Target, a DUF7344 domain-containing protein from Natrialbaceae: MSERFIEYDTVLDLCRNRQRRIILAVLTNQQRSVPLNDLVEAVNKHDHHREDTAGSEDEISEIGLSLYHKHIPALEEASVIAYDEHRKLVEPTERFDELEPYLSTVLEADPELESPVEL

Starting minibinder, 65 residues: QLFRYYDGGYLEEYLVLFAEAGLISEDDALEVIDYYAGDDVPERLAARYRRRIRELYRELRRRAQ

A model of the two together, with the target as the first chain:
């Protein structure tokens, strides 16, 4: 198994979740730390397959819980972000930069994702 | 859907995209297919994906001439 296999598997696994693809696209576009709440809002804005009630307080709260309990941990486990819990900032790591060409390739091929995904 | 996992060709499509972008070698692409074969991808589909990758790289080498 080549050393680069871990990189391909990481990209494929991270990109399986639609909300995580939106998060990754924002980070690809931004180049700096991003507040967690900005990621919540980006997911709310860009997840077009959610029902017409998108933007309700309950749905925004559910997105926030998914980011905090599911997406941030998955991204940290893959070492592509560092999460500063005190400042609530999500920072792309050097490993994110190394994977960015693969991430961009997958994300740009997603027909349901706007490119670029802006805050 | 491009991102439905291993049900019908998402692995193949990702590998083709990486190959056309110059991000993966033929050997690495075949190794990825072998990794997912049996548990996540039926062997029949894995064989098809290997053939597609080999043909793609033959075409890419022809273009480089």
């Amino acid at each position: 198994m080549s050393e680069r296999f871990i990189e391909y598997d990481t990209v494929l696994d991270l990109c399986r979740n639609r909300q995580r693809r939106i998060i990754l696209a924002v980070l690809t576009n931004q180049q700096r730390s991003v507040p967690l709440n900005d990621l919540v809002e980006a997911v709310n804005k860009h997840d077009h397959h959610r029902e017409d009630t998108a933007g309700s307080e309950d749905e925004i709260s559910e997105i926030g819980l998914s980011l905090y309990h599911k997406h941030i941990p998955a991204l940290e486990e893959a070492s592509v972000i560092a999460y500063d819990e005190h400042r609530k900032l999500v920072e792309p790591t050097e490993r994110f930069d190394e994977l960015e060409p693969y991430l961009s390739t997958v994300l740009e091929a997603d027909p349901e994702l706007e490119s670029p995904v802006e805050l | 859907q491009l991102f439905r996992y291993y049900d019908g060709g998402y692995l193949e499509e990702y590998l083709v995209l990486f190959a056309e972008a110059g991000l993966i070698s033929e050997d690495d692409a075949l190794e990825v297919i072998d990794y997912y074969a049996g548990d996540d991808v039926p062997e029949r589909l894995a064989a098809r994906y290997r053939r597609r990758i080999r043909e793609l790289y033959r075409e890419l080498r022809r273009r480089a001439q």

The site was a largely helical surface of the target. In the starting design, the binder's first helix lay against target Leu12, Tyr102, Thr105, Val106 and Ala109, its second helix covered target Phe5 and Tyr8, and its N-terminal loop reached target Arg16, Arg21 and Asp110. All structures and outcomes described here were computed, and none was checked by experiment. Each mutant was made from the best binder so far, the incumbent, and compared with it.

## Mutant 1

Phe3Asp improved predicted binding and was carried forward. In the binder's N-terminal loop, Phe3 had rested against target Cys15, Arg21, Val106 and Asp110, whereas the aspartate only grazed target Arg16 and Asn17. An acid may have suited this arginine-rich area, although no salt bridge from it was seen.

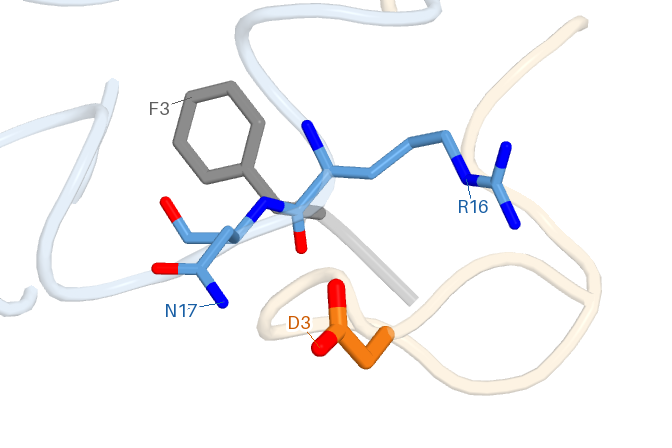
Phe3Asp near target Arg16 and Asn17, with the old side chain gray, the new one orange and target residues blue. In every panel, a dashed line is a polar contact in that particular model; a bond that most other predictions lack is treated as absent in the text.

## Mutant 2

Leu17Ala came out ahead in the prediction and became the incumbent. The first-helix leucine had leaned on target Ala109, while alanine just brushed Thr105 and Ala109. The smaller residue perhaps let the binder settle better: its Phe18 gained contact with target Thr105, and its Asp40 formed a salt bridge with target Arg16.

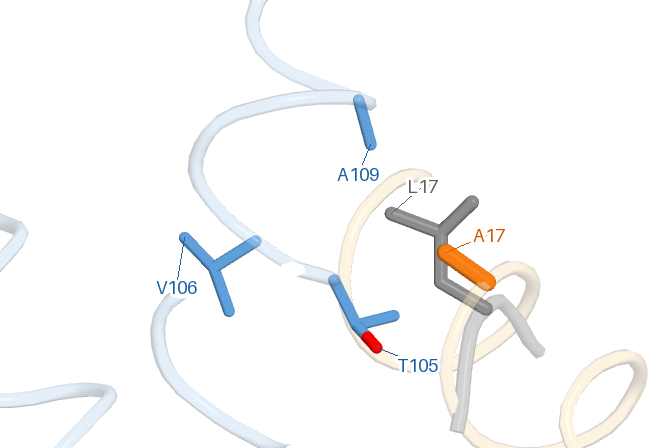
Leu17Ala beside target Thr105, Val106 and Ala109.

## Mutant 3

Leu11Phe + Tyr14Glu made the design far less likely to bind, by the model, and was dropped. Both first-helix positions still met target Leu12, and position 14 kept target Val106, but binder Asp40 lost its salt bridge. A carboxylate against nonpolar side chains was a plausible liability, though the added bulk at position 11 could also have contributed.

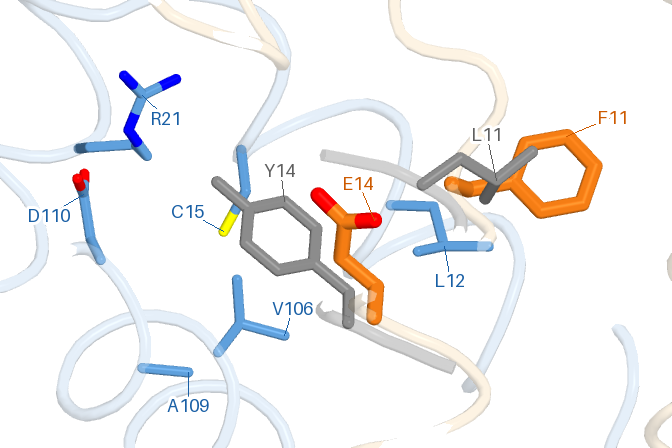
Leu11Phe + Tyr14Glu near target Leu12, Val106 and Asp110.

## Mutant 4

With Asp3Leu + Tyr35Gly, predicted binding was reduced, and the incumbent stayed. Asp3 had contacted target Arg16 and Tyr35 had covered target Phe5; neither replacement held a stable contact. Loss of the charge, loss of the ring or a glycine loosening the second helix could each have been responsible.

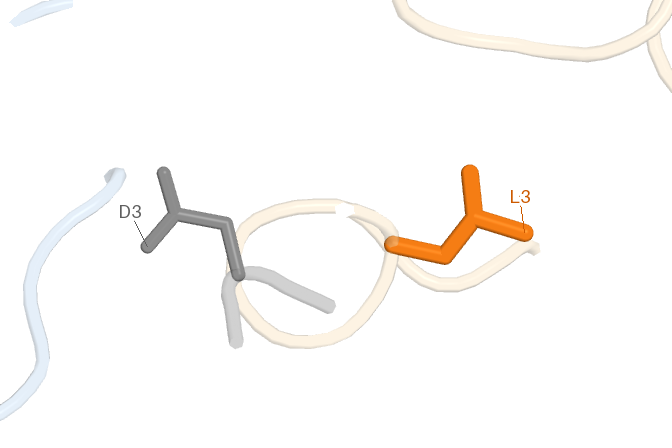
Asp3Leu, with no target residue close enough to be drawn.

## Mutant 5

Ala21Met + Tyr35His was predicted to be tolerated, with no real gain, and was not kept. Methionine in the first helix skimmed target Thr105, as alanine had. Histidine preserved the contact with target Phe5, suggesting that a smaller ring could serve at position 35.

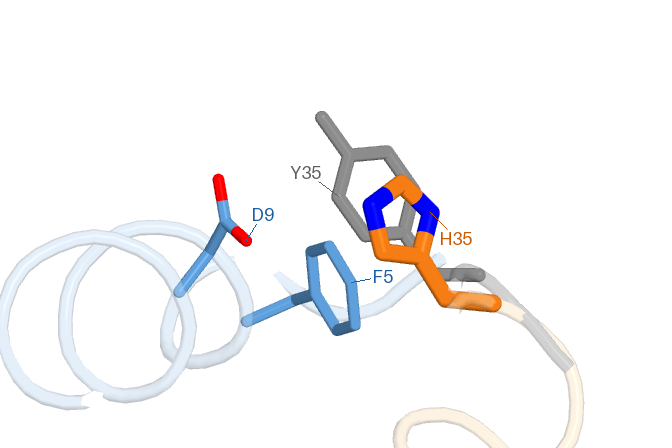
Tyr35His beside target Phe5 and Asp9.

## Mutant 6

Arg4Pro + Leu11Ile came out behind in the prediction and was discarded. Proline removed the loop's salt bridge to target Glu112, and isoleucine, which branches closer to the backbone, failed to keep leucine's contact with target Leu12. The cost could not be assigned to either change alone.

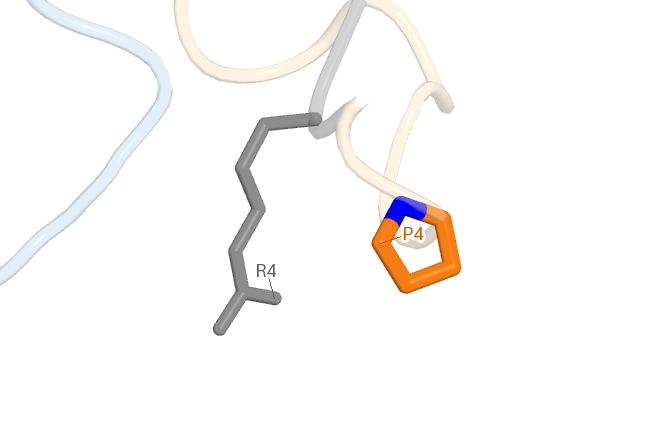
Arg4Pro, with no target residue within drawing range.

## Mutant 7

Asp3Glu left predicted binding essentially unchanged, so aspartate was retained. The longer acid turned a simple contact with target Arg16 into a salt bridge, without evident benefit. Either length of acidic side chain apparently fitted here.

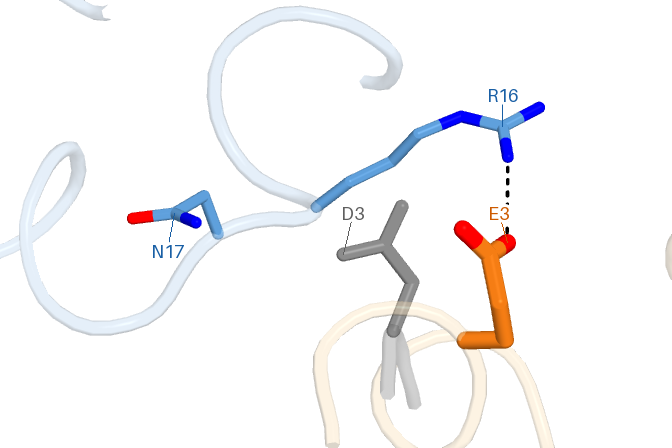
Asp3Glu near target Arg16 and Asn17.

## Mutant 8

Phe18Asn was predicted to be severely damaging and was rejected. From the first helix, phenylalanine had nestled against target Tyr102, Thr105 and Val106; with asparagine, the binder could not be placed reliably. A small polar amide was probably a poor match for this largely hydrophobic patch.

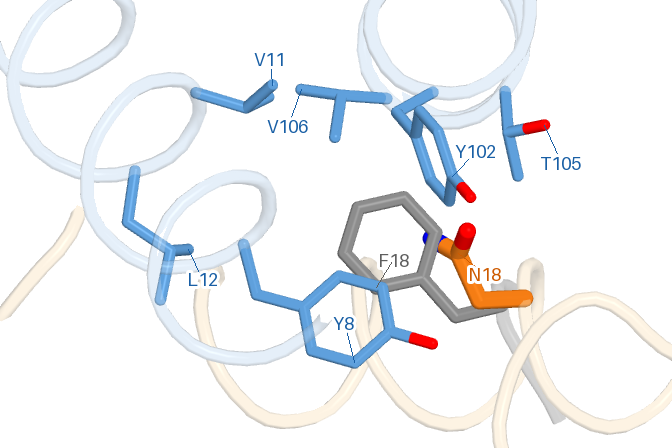
Phe18Asn with target Leu12, Tyr102, Thr105 and Val106.

## Mutant 9

Glu31Asp was about as likely to bind as the incumbent, by the model, and was not adopted. The second-helix glutamate had hydrogen-bonded to the backbone of target Met1 and lain against Met1 and Phe5. Aspartate scarcely reached either, which suggested that these interactions contributed little.

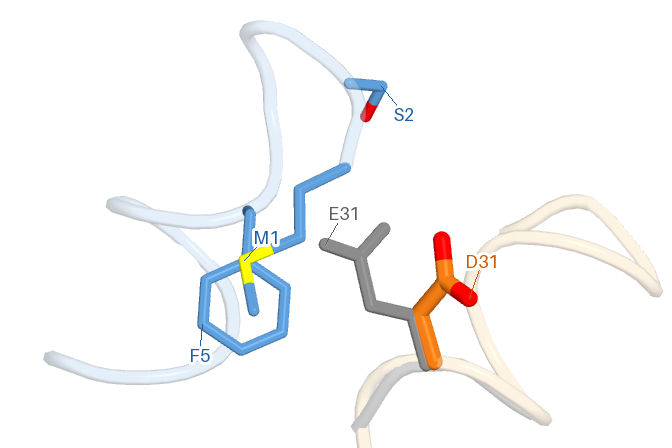
Glu31Asp near target Met1, Ser2 and Phe5.

## Mutant 10

Ala17Asp sharply reduced predicted binding, and alanine stayed. Both residues made only glancing contact with target Thr105 and Ala109, so the contacts did not explain the drop. A partly shielded charge with no partner, or aspartate's low helix propensity, may have been the cause.

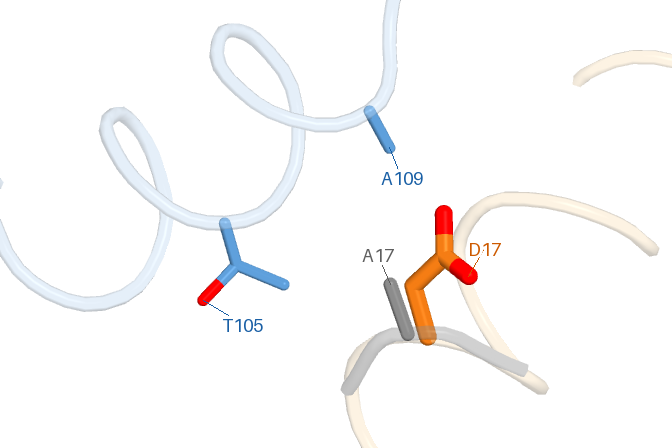
Ala17Asp facing target Thr105 and Ala109.

## Mutant 11

Phe18Leu + Glu31Ala was predicted to be advantageous, and both changes were kept. Leucine covered target Tyr102, Thr105 and Val106 as phenylalanine had, while alanine gave up target Met1 but retained Phe5. Binder Tyr14 also gained hydrogen bonds to target Arg21 and Asp110. These may have helped, but neither change could be credited separately.

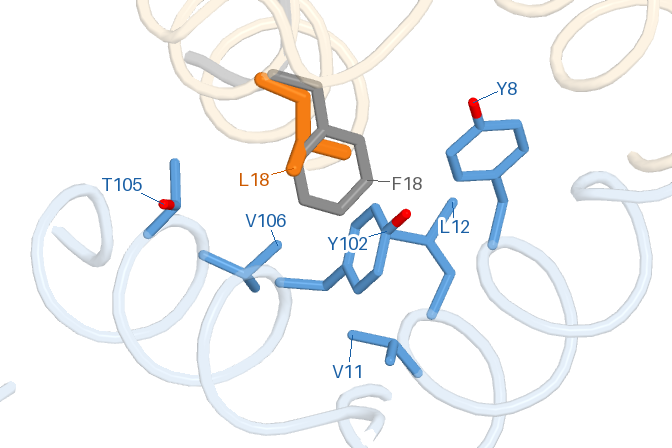
Phe18Leu among target Leu12, Tyr102, Thr105 and Val106.

## Mutant 12

Tyr6Ser + Tyr57Phe was more likely to bind, by the model, and replaced the incumbent. Serine gave up the loop tyrosine's contact with target Arg16, and position 57, in the third helix, had no lasting target contact before or after. The hydrogen bond to target Asp9 passed from binder Tyr36 to Tyr35. These contacts offered no clear reason for the gain.

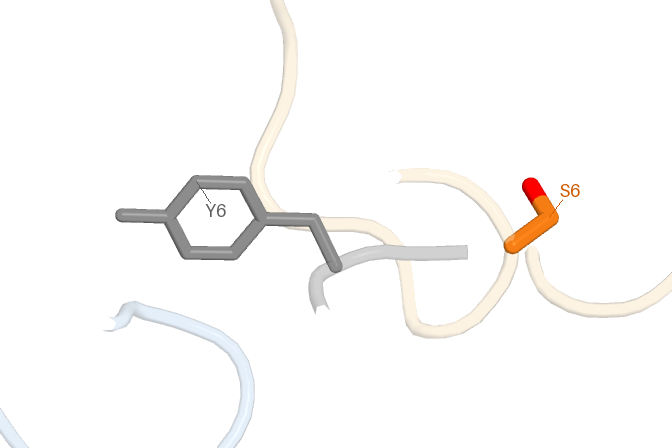
Tyr6Ser, with no target residue near enough to be shown.

## Mutant 13

Predicted binding was reduced by Tyr5Asp, which was set aside. The loop tyrosine had lain against target Leu12 and Arg16 and hydrogen-bonded to the Leu12 backbone; aspartate did neither. Binder Asp3 and Tyr10 also lost interactions with target Lys70 and Asp110, respectively, suggesting that Tyr5 helped position the loop.

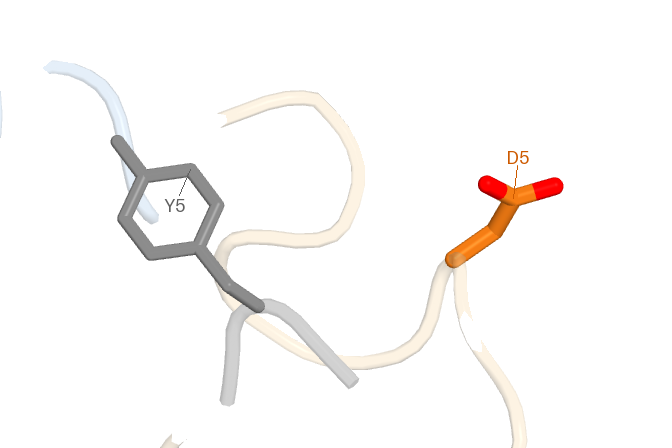
Tyr5Asp, with no target residue close enough to appear.

## Mutant 14

Ala31Leu came out far behind in the prediction and was not retained. Alanine had sat against target Phe5, whereas the leucine mutant had no dependable docking position. Crowding by a bulky nonpolar group was possible, but size alone was an incomplete explanation, since glutamate and aspartate had been accommodated earlier.

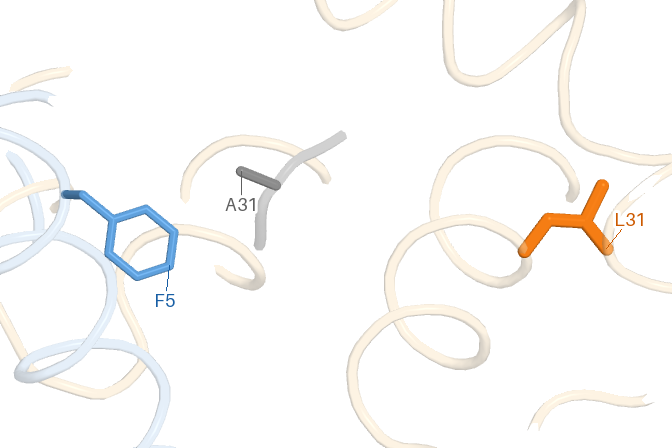
Ala31Leu beside target Phe5, with the mutant overlaid on the earlier design's pose.

## Mutant 15

Tyr10Val was predicted to be damaging, and tyrosine remained. This loop residue had stretched along target Asp110, Pro111 and Glu112 and hydrogen-bonded to Glu112. Valine lost all of this, presumably because it lacked both the reach and the hydroxyl.

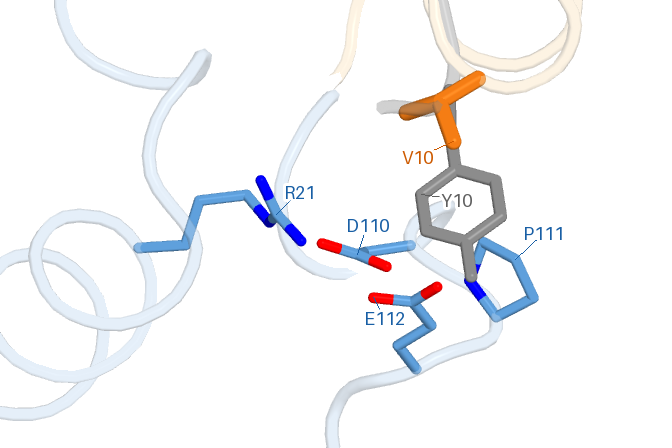
Tyr10Val near target Asp110, Pro111 and Glu112.

## Mutant 16

Tyr5Phe + Tyr14His greatly reduced predicted binding, and neither change was kept. Phenylalanine retained target Arg16 but lost Leu12, including the backbone hydrogen bond. Histidine met target Leu12, Cys15 and Val106 but no longer hydrogen-bonded to Arg21 and Asp110, and binder Asp3 lost its salt bridges. The tyrosine hydroxyls probably mattered, although their separate roles were not resolved.

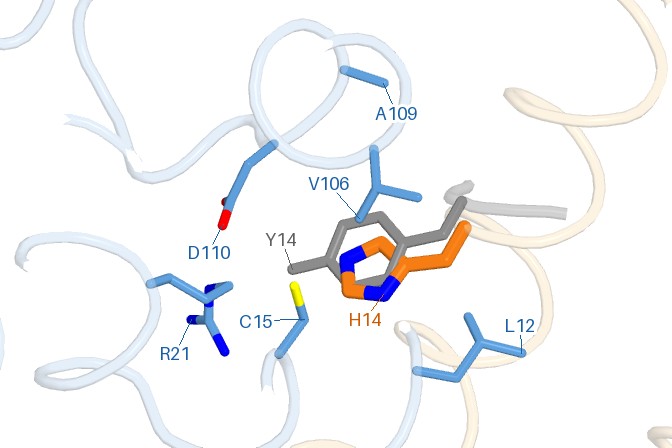
Tyr14His among target Leu12, Cys15, Arg21, Val106 and Asp110.

## Mutant 17

Asp3Asn was less likely to bind, by the model, and was dropped. In the incumbent, Asp3 formed salt bridges with target Arg20 and Lys70 and hydrogen bonds with Arg16 and Asn17. Asparagine, similar in shape but neutral, only brushed target Arg16 and Glu112. Together with the other mutants at this position, this pointed to negative charge as the useful property.

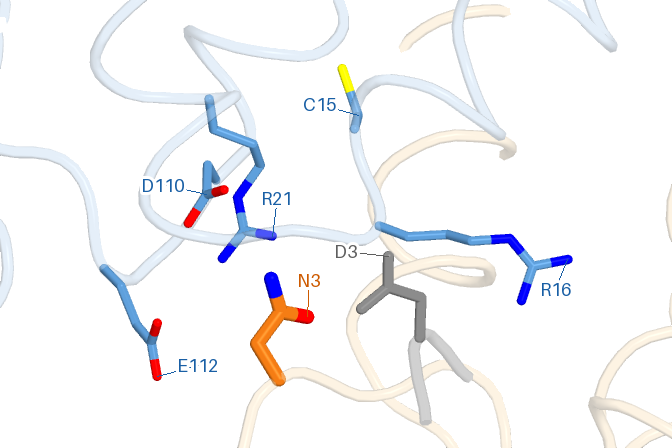
Asp3Asn near target Arg16, Arg21 and Glu112.

## Final design

The best design was mutant 12: QLDRYSDGGYLEEYLVALAEAGLISEDDALAVIDYYAGDDVPERLAARYRRRIRELFRELRRRAQ

It carried Phe3Asp + Tyr6Ser + Leu17Ala + Phe18Leu + Glu31Ala + Tyr57Phe. It came out far ahead of the start in the prediction, with a confidently modelled interface.

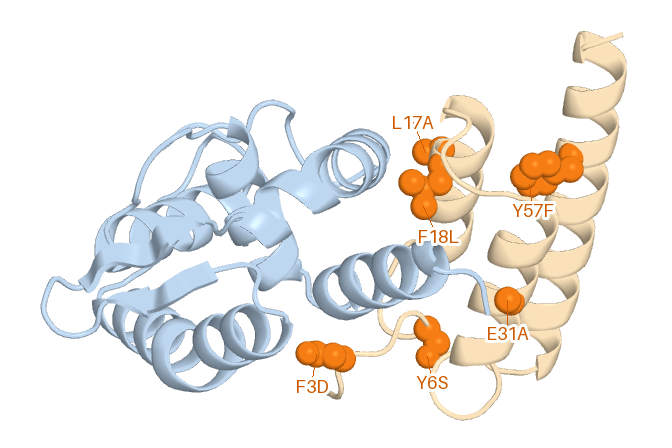
The final complex, with the target pale blue, the binder pale orange and side chains that differ from the start as orange spheres.

The predictions favored a hydrophobic center edged by polar interactions. In the binder's first helix, that meant leucine or phenylalanine at 18 against target Tyr102, Thr105 and Val106, and alanine at 17. Leu11 and Tyr14 covered target Leu12, with Tyr14 also bonding to target Arg21 and Asp110, although these positions were changed only in pairs with others. In the loop, the predictions favored an acid at 3 near target Arg16, Arg20 and Lys70, tyrosine at 5 against target Leu12, and tyrosine at 10 along target Asp110 to Glu112. In the second helix, alanine at 31 and a ring at 35 suited target Phe5, while the unvaried Asp28, Val32 and Tyr36 met target Tyr8 or Leu12.

The predictions disfavored a neutral residue at 3, aspartate at 5 or 17, valine at 10, asparagine at 18 and leucine at 31. Less certainly, they also weighed against replacing Leu11 or Tyr14, and against proline at 4 or glycine at 35.